Substitutions in a minibinder against a halobacterial helix-turn-helix protein

Our target was a helix-turn-helix domain-containing protein from Halobacteria.

Target sequence: MVEIYEQEEASIDETDIQFAIDQGRGVKTEFYPTIPEDPKKLAITACALANNGGGQILLGVDRSGNKIGVDDSAIEEKAKEVLNQNLKRRLDRKYVSSTVEIGDSNIVLLMIDRYKKYPLTADGRFYIRHQDEDHLLNPHEVWELMNTSIGAMDSGEE

Starting binder sequence: SDIEAYLREIAKEYENADIFEAILDAFVSGDDSLYAKLEDETDDDDVKYFISLLPILKPLLNQ

Predicted structure:
Amino acid sequence: MVEIYEQEEASIDETDIQFAIDQGRGVKTEFYPTIPEDPKKLAITACALANNGGGQILLGVDRSGNKIGVDDSAIEEKAKEVLNQNLKRRLDRKYVSSTVEIGDSNIVLLMIDRYKKYPLTADGRFYIRHQDEDHLLNPHEVWELMNTSIGAMDSGEE
Amino acid sequence: SDIEAYLREIAKEYENADIFEAILDAFVSGDDSLYAKLEDETDDDDVKYFISLLPILKPLLNQ
């Protein structure tokens, strides 16, 4: 497992990208062909992943797992801007981004760390990754998430 | 408190943050009637969602 916090230089290459694709869309992984037309969808996915133990997002991969690529590192910078503007938990853990060139294509990997103290929100709402979707939590589910967060802190396990 | 600061950051994520910060201020001061009234009278889904969280998180504020 890649440690996001203390990596000075993430050695992320084509093998790491293919491994993520092979895992498929699910609780730990989401694919986007590029930055969504509504960029908030990207922030929602990152929030949902962070609230379910962390995970990863690939830009330049279609819903079926085909590598279609993105133009260049400008897409990585745009993705970083979207996450930074829409996820206001700046005192918490960060994400790591990398652009990997595969053949003539670029794929952006966003590695989303789990929240540390309190769950994240996007546009004031709580999301958690459930199967291959970003589930909006109702009040009872938020209560459960907050209790799991407190229990995890006490036990040191999750 | 840490949890009050957390809730205030959430309030600021909404488009019209001033309204949500005012709701939070009323909640923190113990004016339960104000946010209950807003919940009944509003058609704003953001207001409904934010208010629905407050009773759940109230015990944490008192810690």
């Amino acid at each position: 497992m890649v440690e996001i916090y203390e990596q000075e230089e993430a050695s992320i290459d084509e093998t790491d990208i293919q491994f993520a694709i092979d895992q498929g869309r699910g609780v730990k992984t989401e694919f986007y062909p590029t930055i969504p037309e509504d960029p908030k969808k990207l922030a929602i996915t990152a929030c949902a992943l962070a609230n379910n133990g962390g995970g990863q997002i690939l830009l330049g991969v279609d819903r079926s797992g085909n590598k279609i690529g993105v133009d260049d590192s400008a897409i990585e910078e745009k993705a970083k801007e979207v996450l930074n503007q829409n996820l206001k938990r700046r005192l918490d853990r960060k994400y790591v981004s990398s652009t990997v060139e595969i053949g003539d294509s670029n794929i952006v990997l966003l590695m989303i760390d789990r929240y540390k103290k309190y769950p994240l929100t996007a546009d004031g709402r709580f999301y958690i990754r459930h199967q291959d979707e970003d589930h909006l939590l109702n009040p009872h589910e938020v209560w459960e998430l907050m209790n799991t967060s407190i229990g995890a802190m006490d036990s040191g396990e999750e | 408190s840490d949890i009050e600061a957390y809730l205030r950051e959430i309030a600021k994520e909404y488009e019209n943050a001033d309204i949500f910060e005012a709701i939070l201020d009323a909640f923190v001061s113990g004016d339960d009637s104000l946010y209950a009234k807003l919940e009944d009278e509003t058609d704003d889904d953001d207001v409904k969602y934010f208010i629905s969280l407050l009773p759940i998180l109230k015990p944490l504020l008192n810690q």

Every structure here was computed, and every effect on binding was a prediction drawn from the modelled interface rather than a measurement.

The first variant made three substitutions in the binder: I10->M, E13->L and I56->P. In the starting design, I10 lay against the target's T121, G124 and F126, E13 hydrogen-bonded to T121 and the G124 backbone, and I56 touched P139 and W143. Together they seemed to leave predicted affinity far lower. No reliable bound arrangement emerged, perhaps because proline disrupted the binder's fourth helix or leucine could not replace the hydrogen bonds. The starting design remained the parent, the best so far, on which we built.

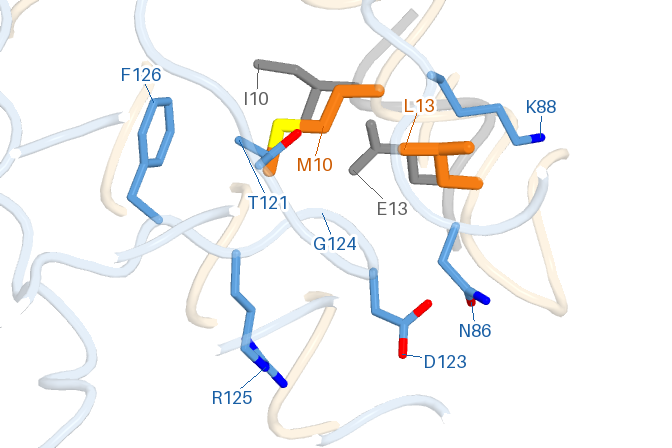
E13->L and I10->M overlaid on the parent's pose near target T121, G124 and F126, with old side chains gray, new ones orange and target residues blue. These views use one predicted model apiece and draw its polar contacts as dashes; only those that persist from model to model count as bonds in the text.

Next came L34->E, Y49->W and S52->E. L34 had no lasting target contact, S52 grazed target P139, and Y49 rested on target R125, F126 and L136 while hydrogen-bonding to the backbone there. Following these substitutions, the binder was expected to hold about as tightly as the parent. Tryptophan reached target P139 and V142 and bonded to the G124 backbone, possibly an even trade. We kept the parent.

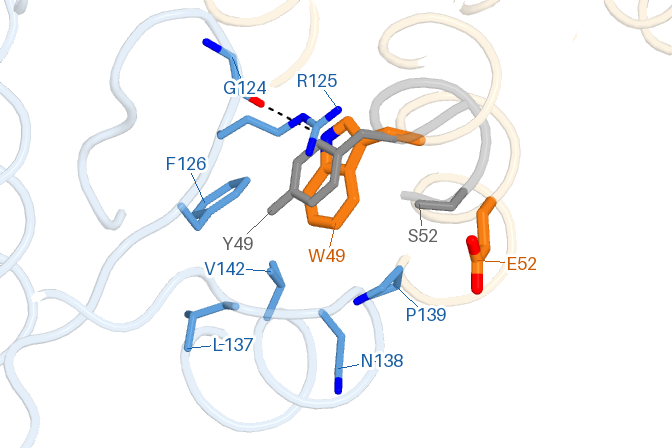
Y49->W and S52->E beside target R125, F126, P139 and V142.

Then we tried D2->A alone, where the aspartate had formed a salt bridge with target K117. The thing to know is that it left the predicted interaction about the same. Alanine merely brushed target Y118, so the bridge apparently contributed little, as is common for charge pairs exposed to water.

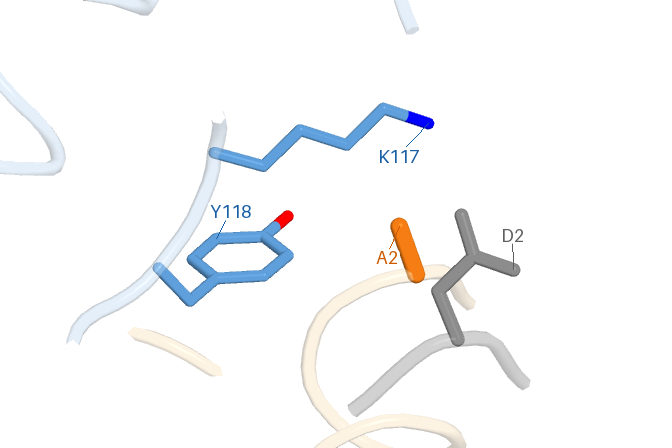
D2->A beside target K117 and Y118.

The next variant combined Y14->F, Y49->V and I56->A. Y14, in a binder loop, had hydrogen-bonded to the target's G124 backbone, while Y49 and I56 covered target F126, P139 and W143. The computed effect on binding was strongly unfavorable. F14 lost the bond, V49 hardly reached the target, and A56 let go of W143. Shrinking two side chains probably left the interface underfilled, though we could not separate that from the lost bond.

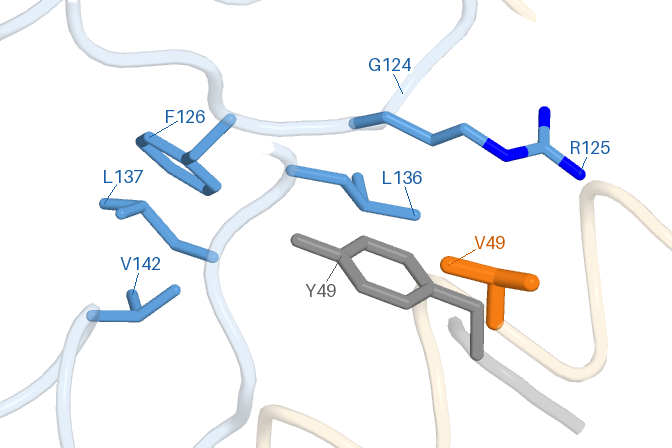
Y49->V beside target G124, R125 and F126.

We turned to D2->N, K12->R and I56->F. D2 had paired with target K117, K12 had skimmed target K88, and I56 sat on target P139 and W143. The predicted binding call was essentially no change. Phenylalanine added target H140, N2 gave up the salt bridge, and R12 made no stable contact. Position 56 apparently had room for a ring, but the parent stayed.

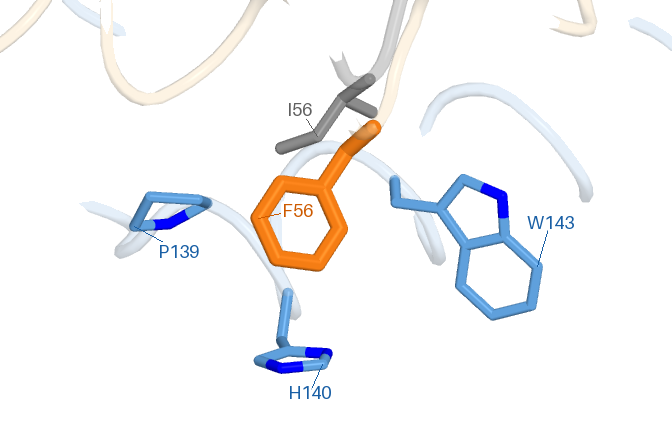
I56->F beside target P139, H140 and W143.

Y49->F removed just a hydroxyl, from the tyrosine that had hydrogen-bonded to the backbone of target F126 and L137. The prediction flagged it as probably tighter than the parent. Phenylalanine kept target R125 and F126 and gained P139 and V142. Nearby, binder S52 and L53 settled onto P139, with L53 leaving F126, and binder L57 reached target W143. Shedding the hydroxyl may have let the helix sit closer to this nonpolar patch. This variant became the parent.

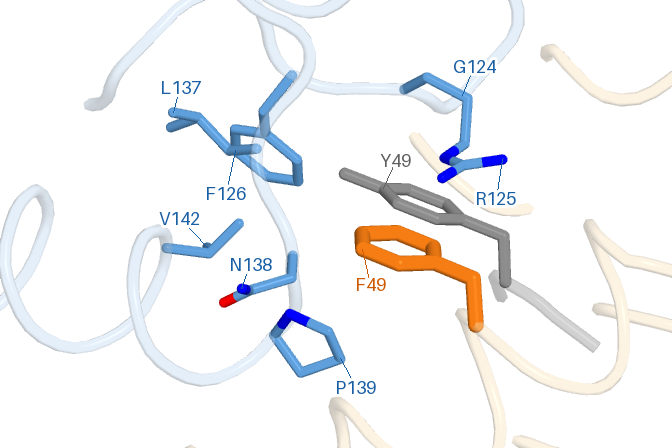
Y49->F beside target R125, F126, P139 and V142.

On that background we made D46->E, I56->F and L57->I, all in the fourth helix. D46 had a salt bridge to target R125, and the other two spanned target P139, W143 and M146. These appeared to leave predicted affinity lower. E46 lost the bridge and I57 lost W143. Since F56 had been tolerated earlier, those losses were the likelier causes.

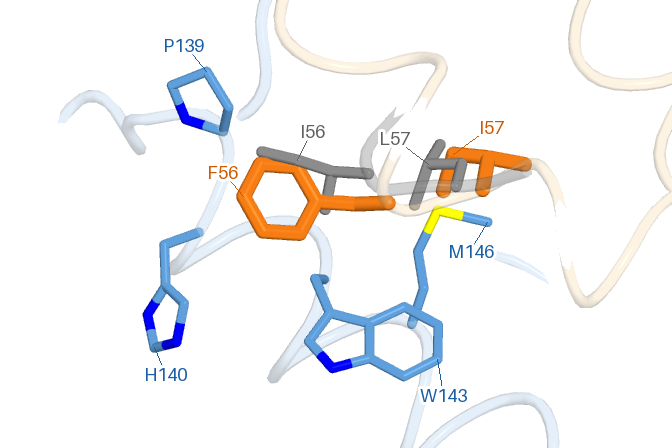
I56->F and L57->I beside target P139, H140, W143 and M146.

Another variant carried Y6->V, Y14->F and L57->H. Y6 had nestled among target R90, Y118, P119, F126 and M146, Y14 bonded to target G124, and L57 touched target W143 and M146. With these changes, the binder was predicted to bind far less tightly. It had no dependable placement, plausibly because a large ring was gone and a polar group faced a greasy surface.

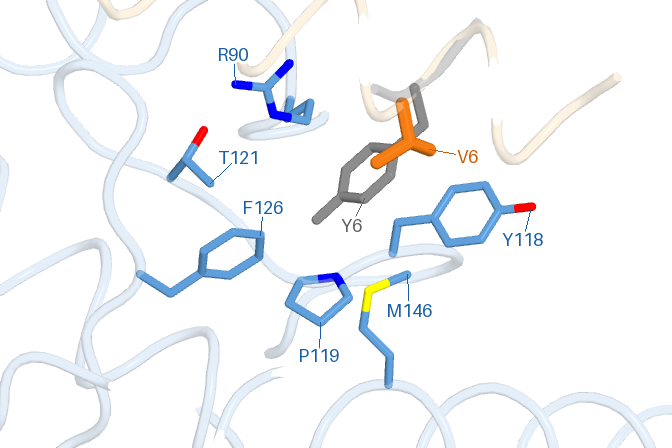
Y6->V overlaid on the parent's pose near target Y118, P119 and F126.

Then came D2->R, L53->F and L60->F. D2 had paired with target K117, L53 touched target P139 and V142, and L60 touched target M146 and I150. The main point is that the modelled interaction weakened greatly. Arginine put a positive charge near K117, and binder Y6 and I10 both lost target F126. Repulsion may have contributed, or the bulkier rings may have pried the first helix away.

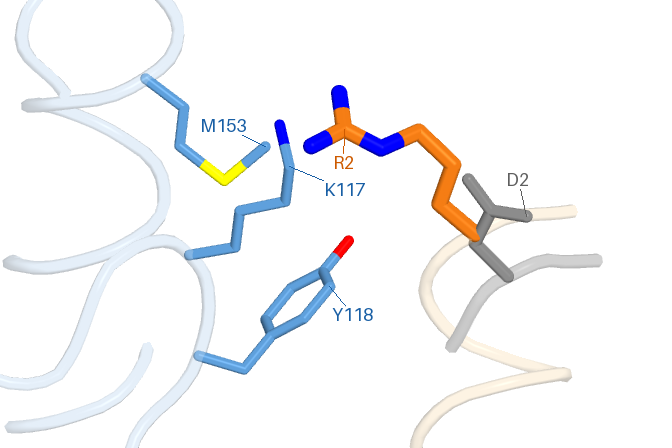
D2->R beside target K117 and Y118.

We next tried I3->V, Y6->H and I56->L. I3 had leaned on target Y118, Y6 hydrogen-bonded to the target's P119 backbone, and I56 met target P139 and W143. There was no appreciable effect on predicted binding. V3 and L56 preserved their contacts, while H6 kept only target R90 and Y118, suggesting that a smaller ring could serve without the hydrogen bond.

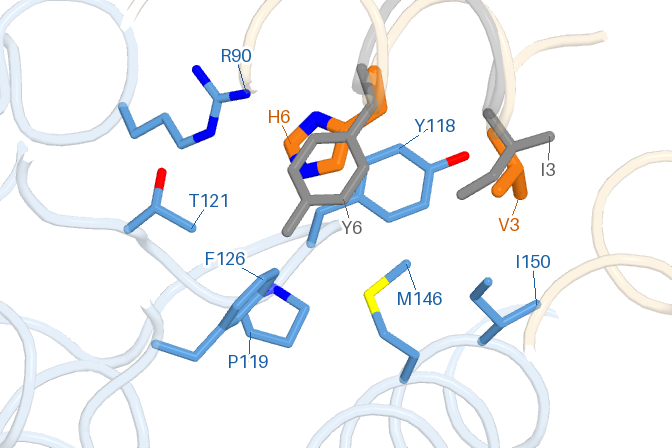
Y6->H and I3->V beside target R90, Y118 and P119.

I10->L, Y14->M and L57->S followed. The first two positions had flanked target G124, and L57 had covered target W143 and M146. The computed call was a large loss of binding, with no trustworthy pose to inspect. Serine offered little nonpolar surface and methionine lacked tyrosine's hydroxyl, but any of the three could have mattered.

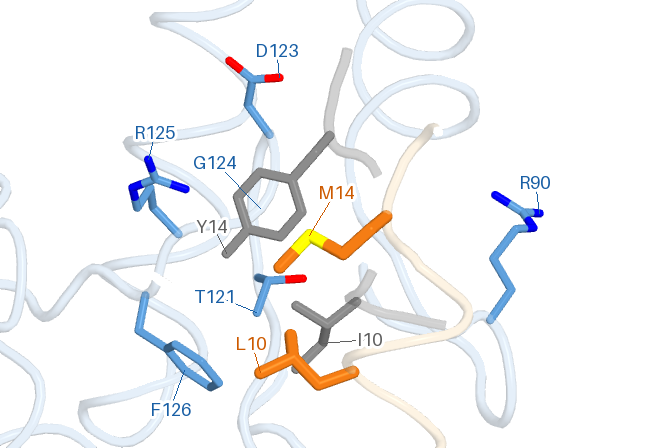
I10->L and Y14->M beside target T121, G124 and F126.

Next were E13->K, F49->E and I56->N. In this parent, E13 had a salt bridge to target R90, while F49 and I56 shared the patch around target P139. This set was flagged in prediction as probably far looser than the parent. Its placement was uncertain, but reversing a charge and making two hydrophobic contacts polar offered likely explanations.

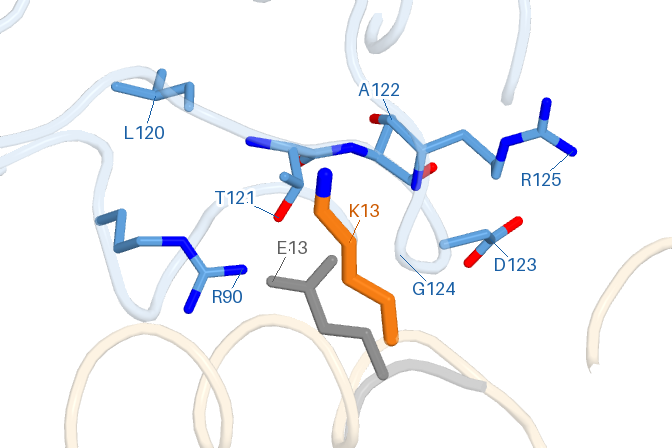
E13->K overlaid on the parent's pose near target R90, T121 and D123.

We also combined D2->N, E13->Y and L53->I. The two acids had paired with target K117 and R90, and L53 had touched target P139 and V142. Predicted affinity, it seemed, fell a long way, and no convincing complex formed. N2 had been tolerated before, so suspicion fell on losing E13's polar network or on branching near the backbone at position 53.

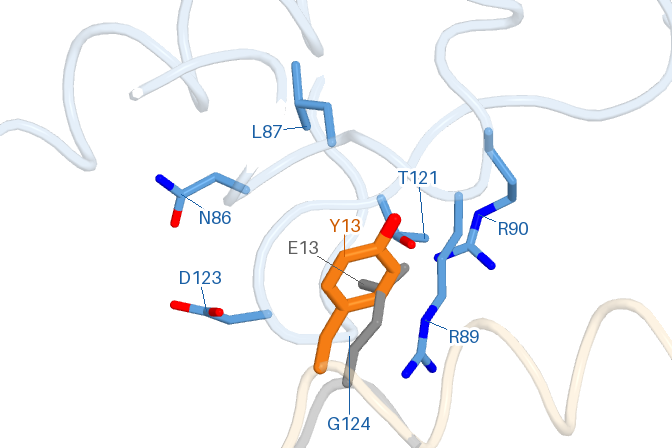
E13->Y overlaid on the parent's pose near target R90, T121 and G124.

Then we made I10->W, D46->W and F49->D. I10 and F49 had both contacted target F126, and D46 had paired with target R125. Afterward, the binder was expected to hold much less tightly. Without a credible pose, we could only suspect crowding by tryptophan, the missing salt bridge, or the cost of burying aspartate.

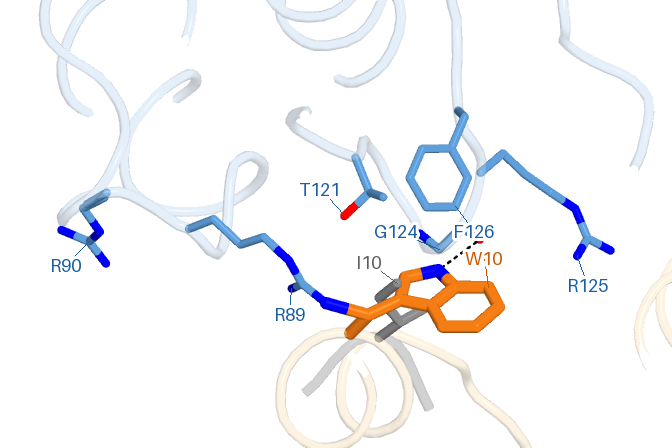
I10->W beside target R90, T121, G124 and F126.

S52->E was then tried by itself, where serine had rested on target P139. What matters here is that the modelled interaction stayed about as strong. Glutamate touched the same proline, and its charge apparently found no useful partner. The parent stood.

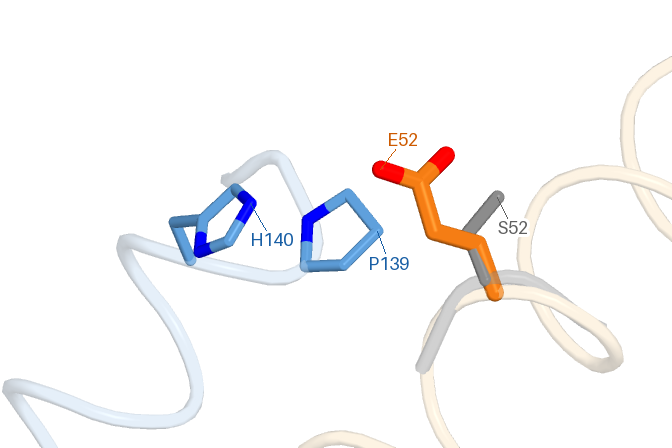
S52->E beside target P139 and H140.

I10->N replaced the isoleucine lying on target T121, G124 and F126. For predicted binding, this was unfavorable. Asparagine only skimmed those residues, and binder L60 lost target I150. Because the substitution stood alone, it gave direct support for a hydrophobic preference at position 10.

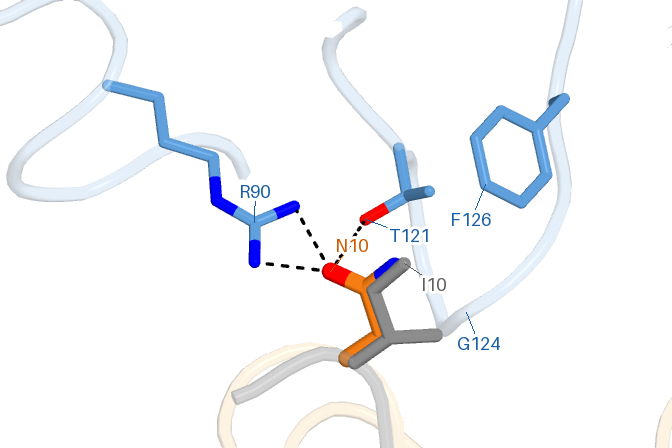
I10->N beside target T121, G124 and F126.

We then combined I3->F, I19->L and S52->E. I3 had touched target Y118, I19 in the second helix had no persistent target contact, and S52 met target P139. The predicted binding call was a gain. F3 spanned target Y118 and M146, binder P59 gained target W143, and L19 remained off the interface. With E52 neutral alone, the new ring was the likeliest contributor, though an internal effect of L19 remained possible. We kept all three.

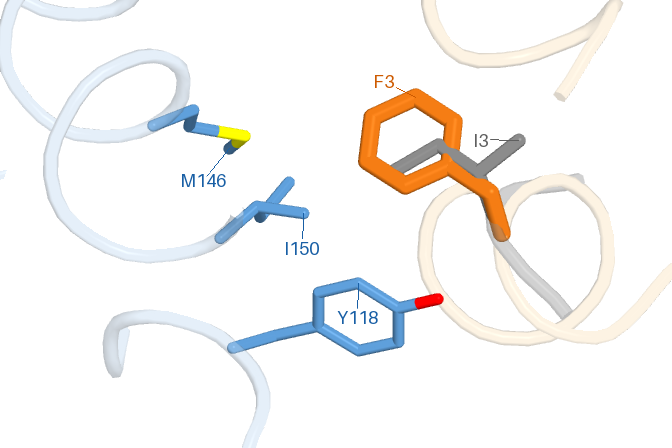
I3->F beside target Y118, M146 and I150.

That variant was the best overall, carrying I3->F, I19->L, Y49->F and S52->E, and it was predicted to bind far better than the start.

Final binder sequence: SDFEAYLREIAKEYENADLFEAILDAFVSGDDSLYAKLEDETDDDDVKFFIELLPILKPLLNQ

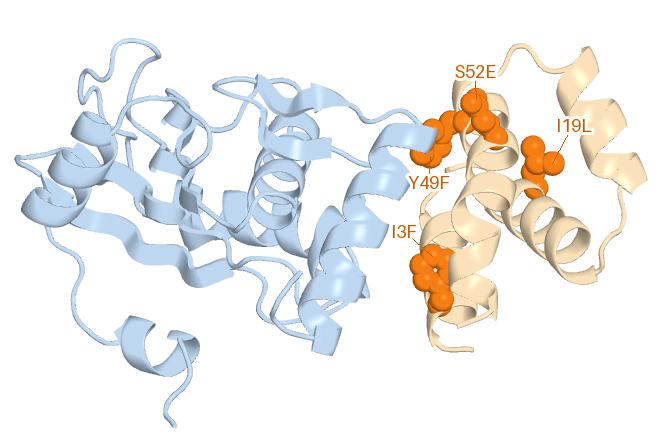
The final complex, with the target pale blue, the binder pale orange and side chains that differ from the start as orange spheres.

So what did this target want? The predictions favored a hydrophobic face on the binder's fourth helix, with F49, L53, I56, L57 and L60 covering the target from F126 across P139, V142, W143 and M146 to I150. Phenylalanine at 49 was the one gain isolated by a single substitution. On the first helix, they favored isoleucine at 10 and probably rings at 3 and 6 against target Y118. The best designs also kept binder E13, Y14 and D46 as polar partners for target R90, the G124 backbone and R125, although none was tested alone.

Binder positions 2 and 52 were more forgiving, and 56 appeared to accept other large hydrophobic residues. The predictions argued against polar asparagine at 10 and, less certainly because the changes came in groups, against small or polar residues at 49, 56 and 57, proline at 56, extra bulk at 53 and 60, and positive charges facing target K117 or R90.